# Antibody substitutions against a Rathayibacter ArsR family regulator

The surface covered by this antibody Fv is a patch of helices and loops where arginines lie beside threonine, valine, leucine and tyrosine. It belongs to an ArsR family transcriptional regulator from Rathayibacter. All structures and binding changes here come from computation, and none has been measured.

Target sequence: MSEYVRPANLTEALDRAIDVLGNRVKVAALLALQEGGATGTELAARLGVSQVLVRYHLVALERLGILTVEPPRSEVDVRRRYFHVDRSALACLVDALNVVLSNTSTEMLPIGGASRTSGLGRADRPAR

Starting design: VH: QVQLLQGGAGLLKPSETLSLTCAVYGGSVSDYNWSWIRQPPGKGLEWIGEILNDGSTNYNPSLESRISISVDTSKNQVFLRVRFVTAADTAVYFCSGVYDDDDLHGAFEIWGQGTMVTVSS VL: DIVMTQSPLSLPVTPGEPASISCRSSQSLRLSEEMSALVWYLQKPGQAPHLLIYLGSNLYSGVPGRFSGSGSGTDFTLKISRVEVEDVGVYYCMQNLELPYTFGQGTKLEIK

The two are predicted to dock like this:
Amino acid sequence: MSEYVRPANLTEALDRAIDVLGNRVKVAALLALQEGGATGTELAARLGVSQVLVRYHLVALERLGILTVEPPRSEVDVRRRYFHVDRSALACLVDALNVVLSNTSTEMLPIGGASRTSGLGRADRPAR
Amino acid sequence: QVQLLQGGAGLLKPSETLSLTCAVYGGSVSDYNWSWIRQPPGKGLEWIGEILNDGSTNYNPSLESRISISVDTSKNQVFLRVRFVTAADTAVYFCSGVYDDDDLHGAFEIWGQGTMVTVSS
Amino acid sequence: DIVMTQSPLSLPVTPGEPASISCRSSQSLRLSEEMSALVWYLQKPGQAPHLLIYLGSNLYSGVPGRFSGSGSGTDFTLKISRVEVEDVGVYYCMQNLELPYTFGQGTKLEIK
């Protein structure tokens, strides 16, 4: 029933990024897909992991919008779907980690001389 | 509905090669990942190997050097060969298919009827 | 290899009563809070095994609702809320997290 401890200072965007990029199977799958789309069976063979393990992680990444599938999902049962990385979505996920790096690179400062470290947790910040 | 009909079997002598077939009806052999599972008389189940729909194979290390699994798409059949059999290979052998679907759990949904193989002394 | 251990190995029951079968794995099978790479099969006398439960707790299509699976991590339970005569056979858990896939020893459910 209980979930992993999720410290209060993590935004939802940062927490998602940790869940994805802190997972070895998810990261390995993303690396393998950089060479082009692949089926779950092909990824299981390449990574040396079971079908259920790799497919669980691929479906999780698809739900998050990090992967897309070809052909698209429909009510017709399709035996072979190729998973592709949505590079824009992945970049946004990686960018959510930038709050750990720095507080002030090119971020606009609050008007009136307030703290310069506020507001850096947004996942939609462009990567540097 | 996909059905599996197993063939081959019988009584083997030690050192012979076990050869079994699994014929697929109502579907294409190419649409599934196939496994073989065996069960010695009065004992539990042992997964012995698989062939994936891309043709790659994985074998249980306990038989790895002796086992071969293959598919013949023209006959719509799956094959198992086990070389250099001994009495320890006496078992009922099952073929089983795993549907390659996004909701797939990797569980064995489709089973053949089983083929009894006896290796004499 | 992941070792799967079932208990009890023999389970005599009276029809209409509940039954509970335990399965333990030598390492975690957990995929998520709700899912584990754990499967339950029933092998009725003279038949091939058939699928009951997948991913730890998901009931396979066509399986009667009196069957349920629970547990996560390393400790799993199959329950039958009211045993029927047709439930006789050997129950197997299987892990499908890592190759080679491995089964428990089986639990023979039989009528007293």

HC and LC denote the binder's heavy and light chains, each numbered sequentially. At the start, HC D100, D101 and D102 form salt bridges with target arginines, while the LC loops cover target S50, V52, L53 and Y56. Each trial modifies the best design so far and is compared with it.

## Trial 1: HC D to S at position 31, LC L to M at position 31

What follows from changing CDR-H1 and CDR-L1 together?

Result: The pair is predicted to impair binding and is dropped. HC D31 originally rests against target R79, and LC L31 against target L53 and Y56. The variant cannot be placed reliably, so its contacts offer no explanation.

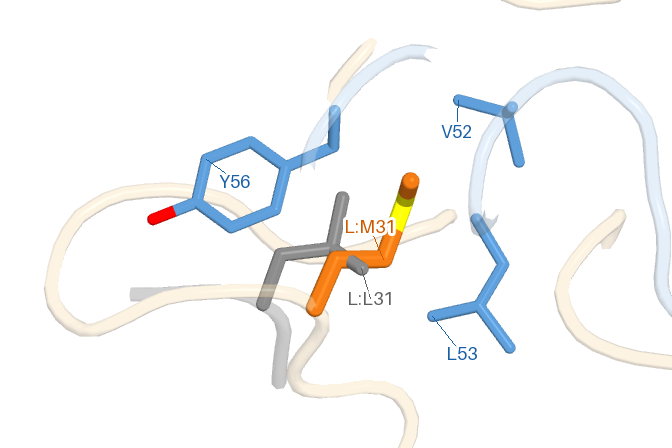
LC L to M at position 31, overlaid on the earlier pose near target V52, L53 and Y56, with the old side chain gray, the new orange and the target blue. Only one of the repeated predictions is pictured each time, with dashes for its possible hydrogen bonds; the text counts only contacts that most of the models share.

## Trial 2: LC M to L at position 35, LC Y to T at position 101

How do these CDR-L1 and CDR-L3 substitutions fare?

Result: This variant is predicted to bind worse, leaving the starting design in place. Beforehand, LC M35 touches target Y56 and LC Y101 touches target S50. The new binding position is uncertain, and neither substitution can be singled out.

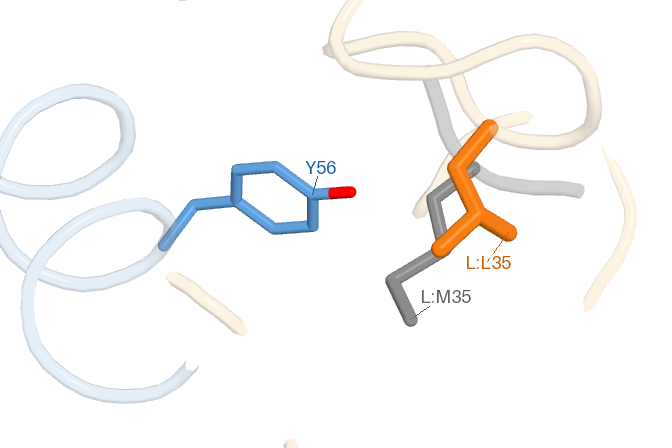
LC M to L at position 35, beside target Y56.

## Trial 3: HC H to Y at position 105, LC S to D at position 32

What do a tyrosine in CDR-H3 and an acid in CDR-L1 do?

Result: Together they are predicted to improve binding, and both carry forward. HC H105 only grazes target V52, whereas tyrosine lies against target R55, Y56 and V59. LC D32 keeps serine's packing on target Y56 and adds a hydrogen bond. Broader ring contact and the new bond plausibly outweigh losses elsewhere, including HC D102's salt bridge to target R81, but their separate contributions are unknown.

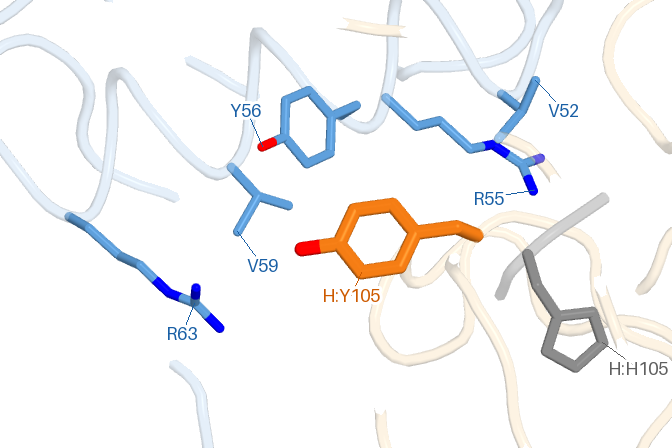
HC H to Y at position 105, among target V52, R55, Y56, V59 and R63.

## Trial 4: HC D to I at position 54

What happens when a CDR-H2 acid becomes hydrophobic?

Result: Isoleucine is predicted to boost binding and is kept. Aspartate has no steady target contact, while isoleucine packs against target T41. It may suit threonine's methyl group, and removing a negative charge near target E42 could also help.

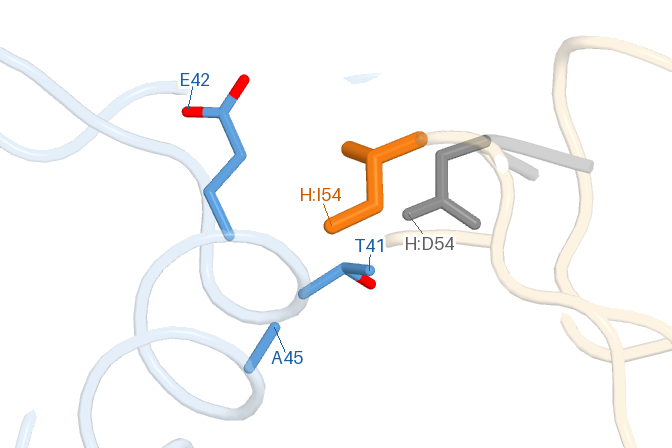
HC D to I at position 54, near target T41, E42 and A45.

## Trial 5: LC L to K at position 97

How does a positive charge fare in CDR-L3?

Result: Lysine is predicted to diminish binding, so leucine stays. Both hydrogen-bond to target S50 through the backbone, but LC M35 loses contact with target Y56. The charge may sit poorly near nonpolar target V52 and L53.

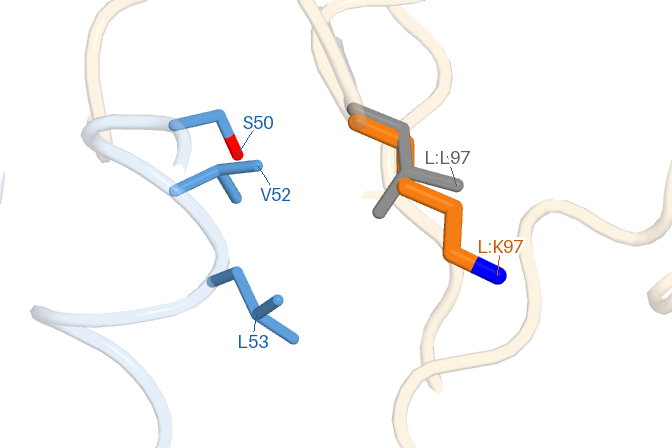
LC L to K at position 97, near target S50, V52 and L53.

## Trial 6: HC G to D at position 106

What comes of giving this CDR-H3 glycine an acidic side chain?

Result: The design is predicted to bind better and becomes the best design so far. Glycine makes no lasting contact, but aspartate reaches target Q51, and LC L31 gains packing on target V52. The side chain probably fills unused space beside the polar glutamine.

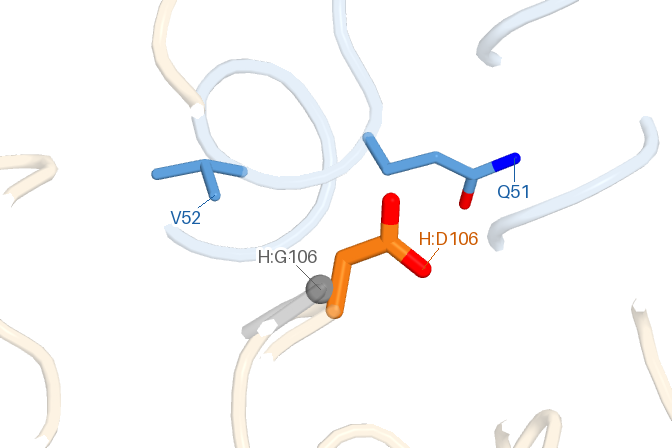
HC G to D at position 106, beside target Q51 and V52.

## Trial 7: LC N to H at position 96

What does a ring do at this CDR-L3 position?

Result: Histidine is predicted to impair binding and is discarded. It retains asparagine's packing on target V52 and adds a backbone hydrogen bond to target S50. However, LC L31 loses its contact with that valine, perhaps because the ring crowds the site.

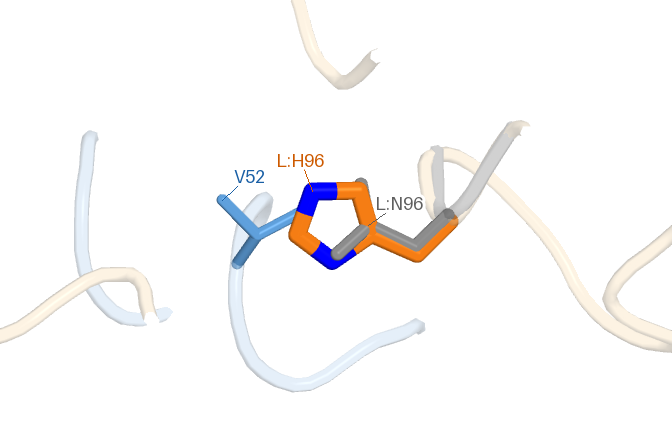
LC N to H at position 96, near target V52, with the old binder overlaid on the new pose.

## Trial 8: HC N to L at position 53

How does leucine compare with asparagine in CDR-H2?

Result: The variant is predicted to bind far worse, so asparagine remains. Asparagine brushes target T41 and R80, while leucine packs on R80, and HC D101 gains a salt bridge to target R81. These contacts do not explain the decline, though the site may prefer a polar group.

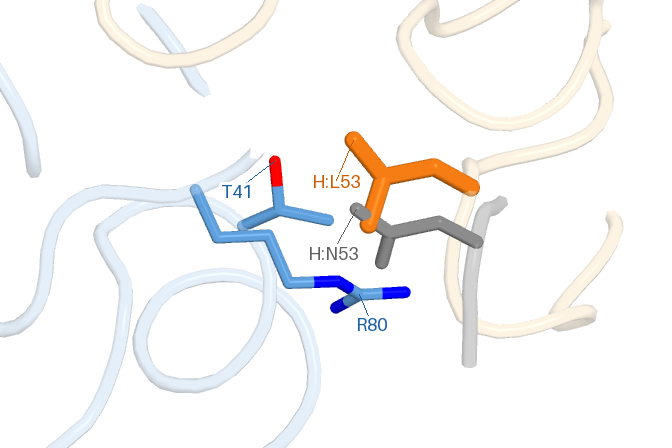
HC N to L at position 53, near target T41 and R80.

## Trial 9: HC Y to H at position 105, HC D to G at position 106

What if both CDR-H3 residues revert?

Result: The reversal is predicted to diminish binding sharply and is rejected. HC Y105's contacts with target R55 and V59 disappear, as does HC D106's with target Q51. Neither replacement engages the target steadily, suggesting that the pair supplies useful packing.

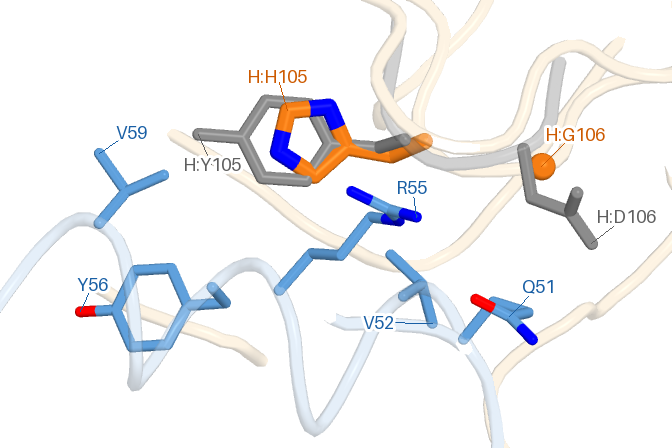
HC Y to H at position 105 and D to G at position 106, with target Q51, V52, R55, Y56 and V59.

## Trial 10: HC N to L at position 53, HC D to S at position 100

How does the CDR-H2 leucine fare alongside a CDR-H3 serine?

Result: The combination is predicted to impair binding greatly, and neither is kept. Like asparagine, HC L53 only skims target R80. HC D100 hydrogen-bonds to target T39 and T41 and forms a salt bridge with target R55. Serine offers backbone-mediated hydrogen bonds to target T41, R55 and R79, but no charge. Since leucine alone is also predicted to do much harm, serine's share is unclear.

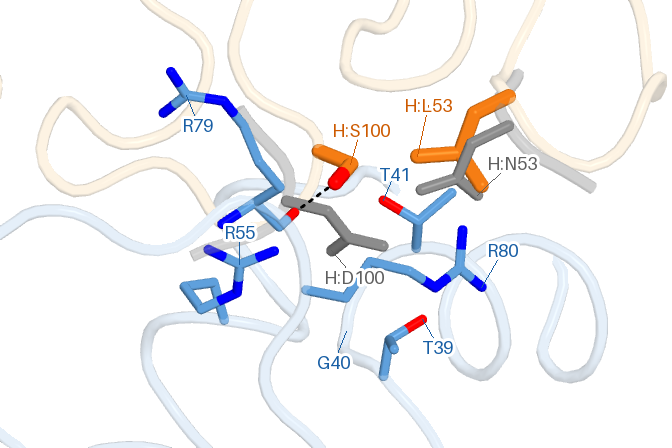
HC D to S at position 100 and N to L at position 53, with target T39, G40, T41, R55, R79 and R80.

## Trial 11: HC N to W at position 33, HC D to S at position 100

What if that serine accompanies a CDR-H1 tryptophan?

Result: This design is predicted to bind much worse and is set aside. HC N33's hydrogen bond to target T41 and HC D100's polar network give way to glancing contacts with target R55 and R79, respectively. The binder shifts, and HC L52 and I54 leave target T41. Added bulk, lost charge or both could be responsible.

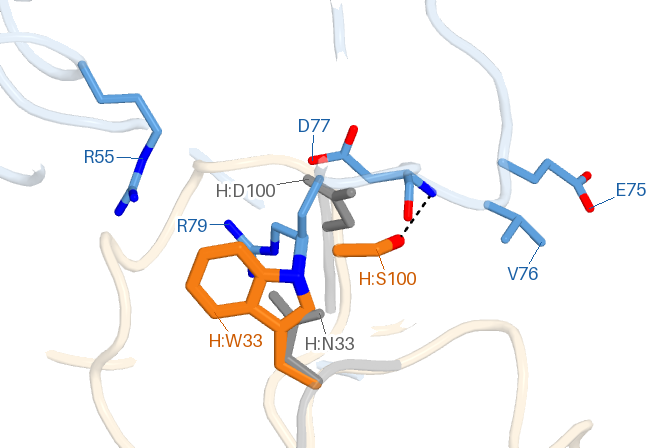
HC D to S at position 100 and N to W at position 33, near target R55, E75, V76, D77 and R79, with the old binder overlaid on the new pose.

## Trial 12: HC S to Y at position 30, HC D to Y at position 102

What is the effect of tyrosines in CDR-H1 and CDR-H3?

Result: They are predicted to diminish binding substantially and are dropped. HC position 30 keeps its backbone hydrogen bond to target R80. HC Y102 still touches target V59 and F83 and adds a hydrogen bond to target G40's backbone, but aspartate's salt bridge to target R55 is gone. That loss is a plausible cause, although it is not isolated.

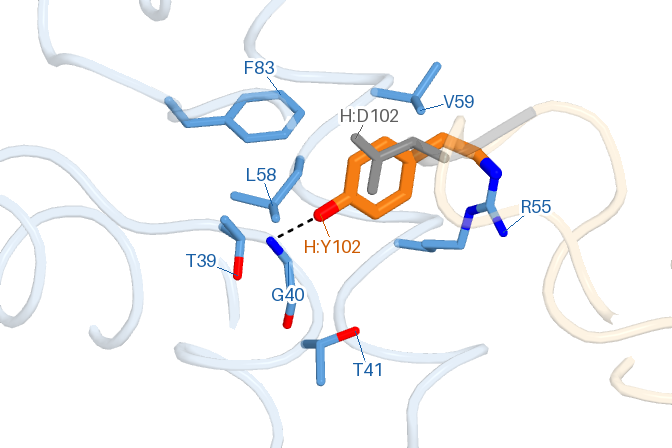
HC D to Y at position 102, among target T39, G40, T41, R55, L58, V59 and F83.

## Trial 13: HC N to H at position 53

How does a polar ring fare here in CDR-H2?

Result: Histidine is predicted to leave binding about the same, so asparagine stays. Faint contacts with target T41 and R80 become firmer packing and a hydrogen bond to R80. Polarity may explain why histidine is tolerated where leucine is not.

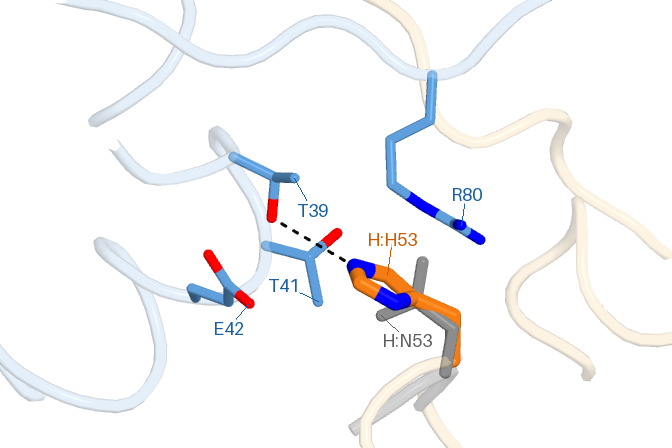
HC N to H at position 53, near target T39, T41, E42 and R80.

## Trial 14: LC D to E at position 32

What does lengthening this CDR-L1 acid do?

Result: Glutamate is predicted to impair binding and is not adopted. Both acids pack against target Y56 and hydrogen-bond to it, so the contacts leave the difference unexplained. The longer side chain may cost more to hold in place.

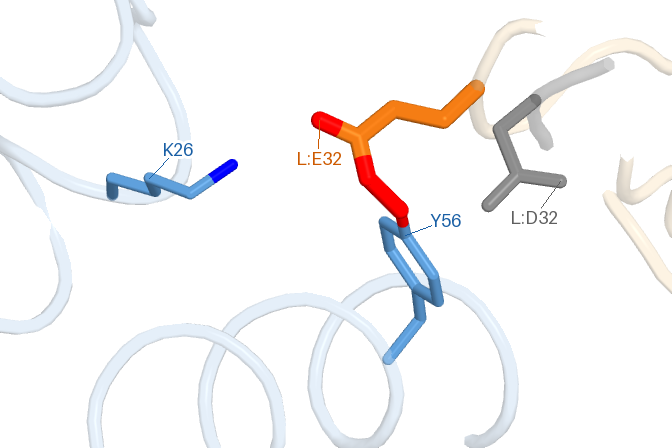
LC D to E at position 32, near target K26 and Y56.

## Trial 15: LC L to G at position 55

What follows from removing this CDR-L2 side chain?

Result: With glycine the design is predicted to bind far worse, so leucine is retained. Its slight contact with target V52 vanishes and the binder shifts. HC D106 gains a salt bridge to target R55, but HC Y105, LC L31 and LC M35 all lose packing. Leucine may support the surrounding loops.

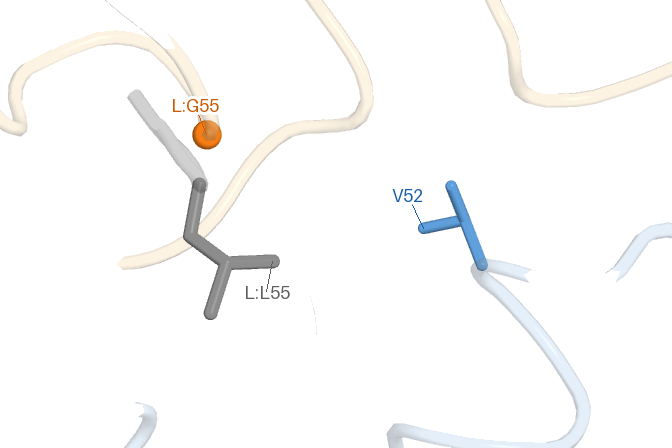
LC L to G at position 55, near target V52.

## Trial 16: HC N to S at position 53, HC Y to W at position 105

How do a smaller CDR-H2 residue and a larger CDR-H3 ring combine?

Result: Binding is predicted to be essentially unchanged, and the best design so far stands. Serine replaces asparagine's light touch with a hydrogen bond to target R80. Tryptophan only grazes target V52 and R55, where tyrosine packs on R55 and V59. Gains and losses may cancel.

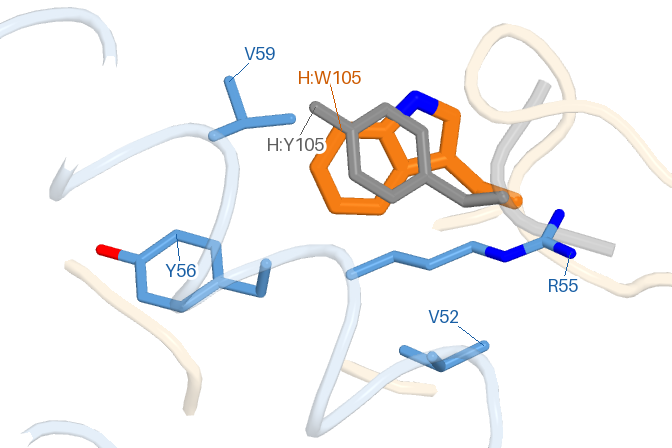
HC Y to W at position 105, among target V52, R55, Y56 and V59.

## Trial 17: HC D to T at position 31

What happens when this CDR-H1 acid becomes neutral?

Result: Threonine is predicted to diminish binding, so aspartate stays. A faint contact with target R80 gives way to one with target R79, and HC S30 loses its backbone hydrogen bond to R80. Negative charge may help hold this loop near the arginines.

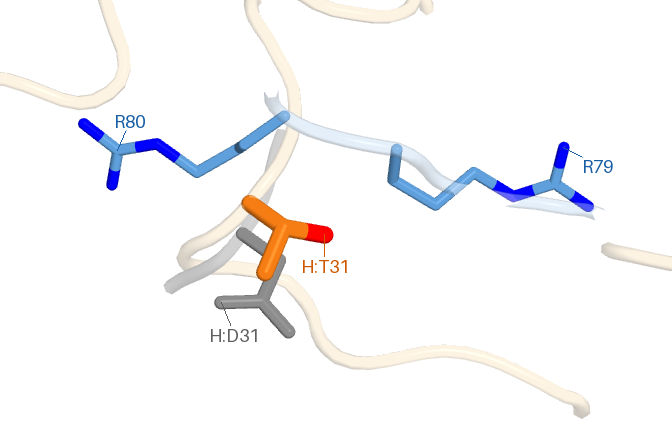
HC D to T at position 31, near target R79 and R80.

## The overall best design

The design from trial 6 is the best overall, carrying HC I54, Y105 and D106 and LC D32. It is predicted to bind far better than the start, with moderate confidence in its modelled interface.

Final design: VH: QVQLLQGGAGLLKPSETLSLTCAVYGGSVSDYNWSWIRQPPGKGLEWIGEILNIGSTNYNPSLESRISISVDTSKNQVFLRVRFVTAADTAVYFCSGVYDDDDLYDAFEIWGQGTMVTVSS VL: DIVMTQSPLSLPVTPGEPASISCRSSQSLRLDEEMSALVWYLQKPGQAPHLLIYLGSNLYSGVPGRFSGSGSGTDFTLKISRVEVEDVGVYYCMQNLELPYTFGQGTKLEIK

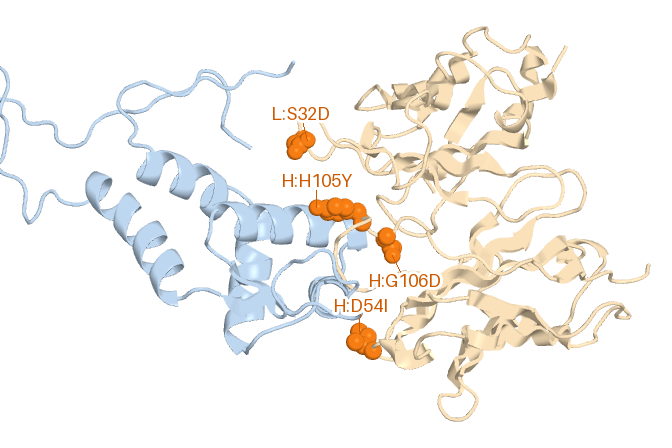
The whole final complex, with the target pale blue, the binder pale orange and side chains that differ from the start as orange spheres.

## What this target wants from a binder

The predictions favor acids facing the target's arginines: HC D100 and D102 at R55, and HC D31 near R80. Around target T41, they favor hydrogen bonds from HC N33 and D100, with hydrophobic packing from HC L52 and I54. HC position 53 appears to need a polar side chain.

Along the target helix from Q51 to V59, they favor aspartate at HC 106, an aromatic ring at HC 105 and the shorter acid at LC 32. LC L31, M35, A37 and N96 cover target V52 and Y56, while the backbones of LC L97 and HC S30 bond to target S50 and R80, respectively.

The predictions argue against leucine at HC 53, glycine at LC 55, histidine at LC 96 and lysine at LC 97. Removing the acids at HC 100 or 102 also looks risky, although those substitutions are only tested alongside others.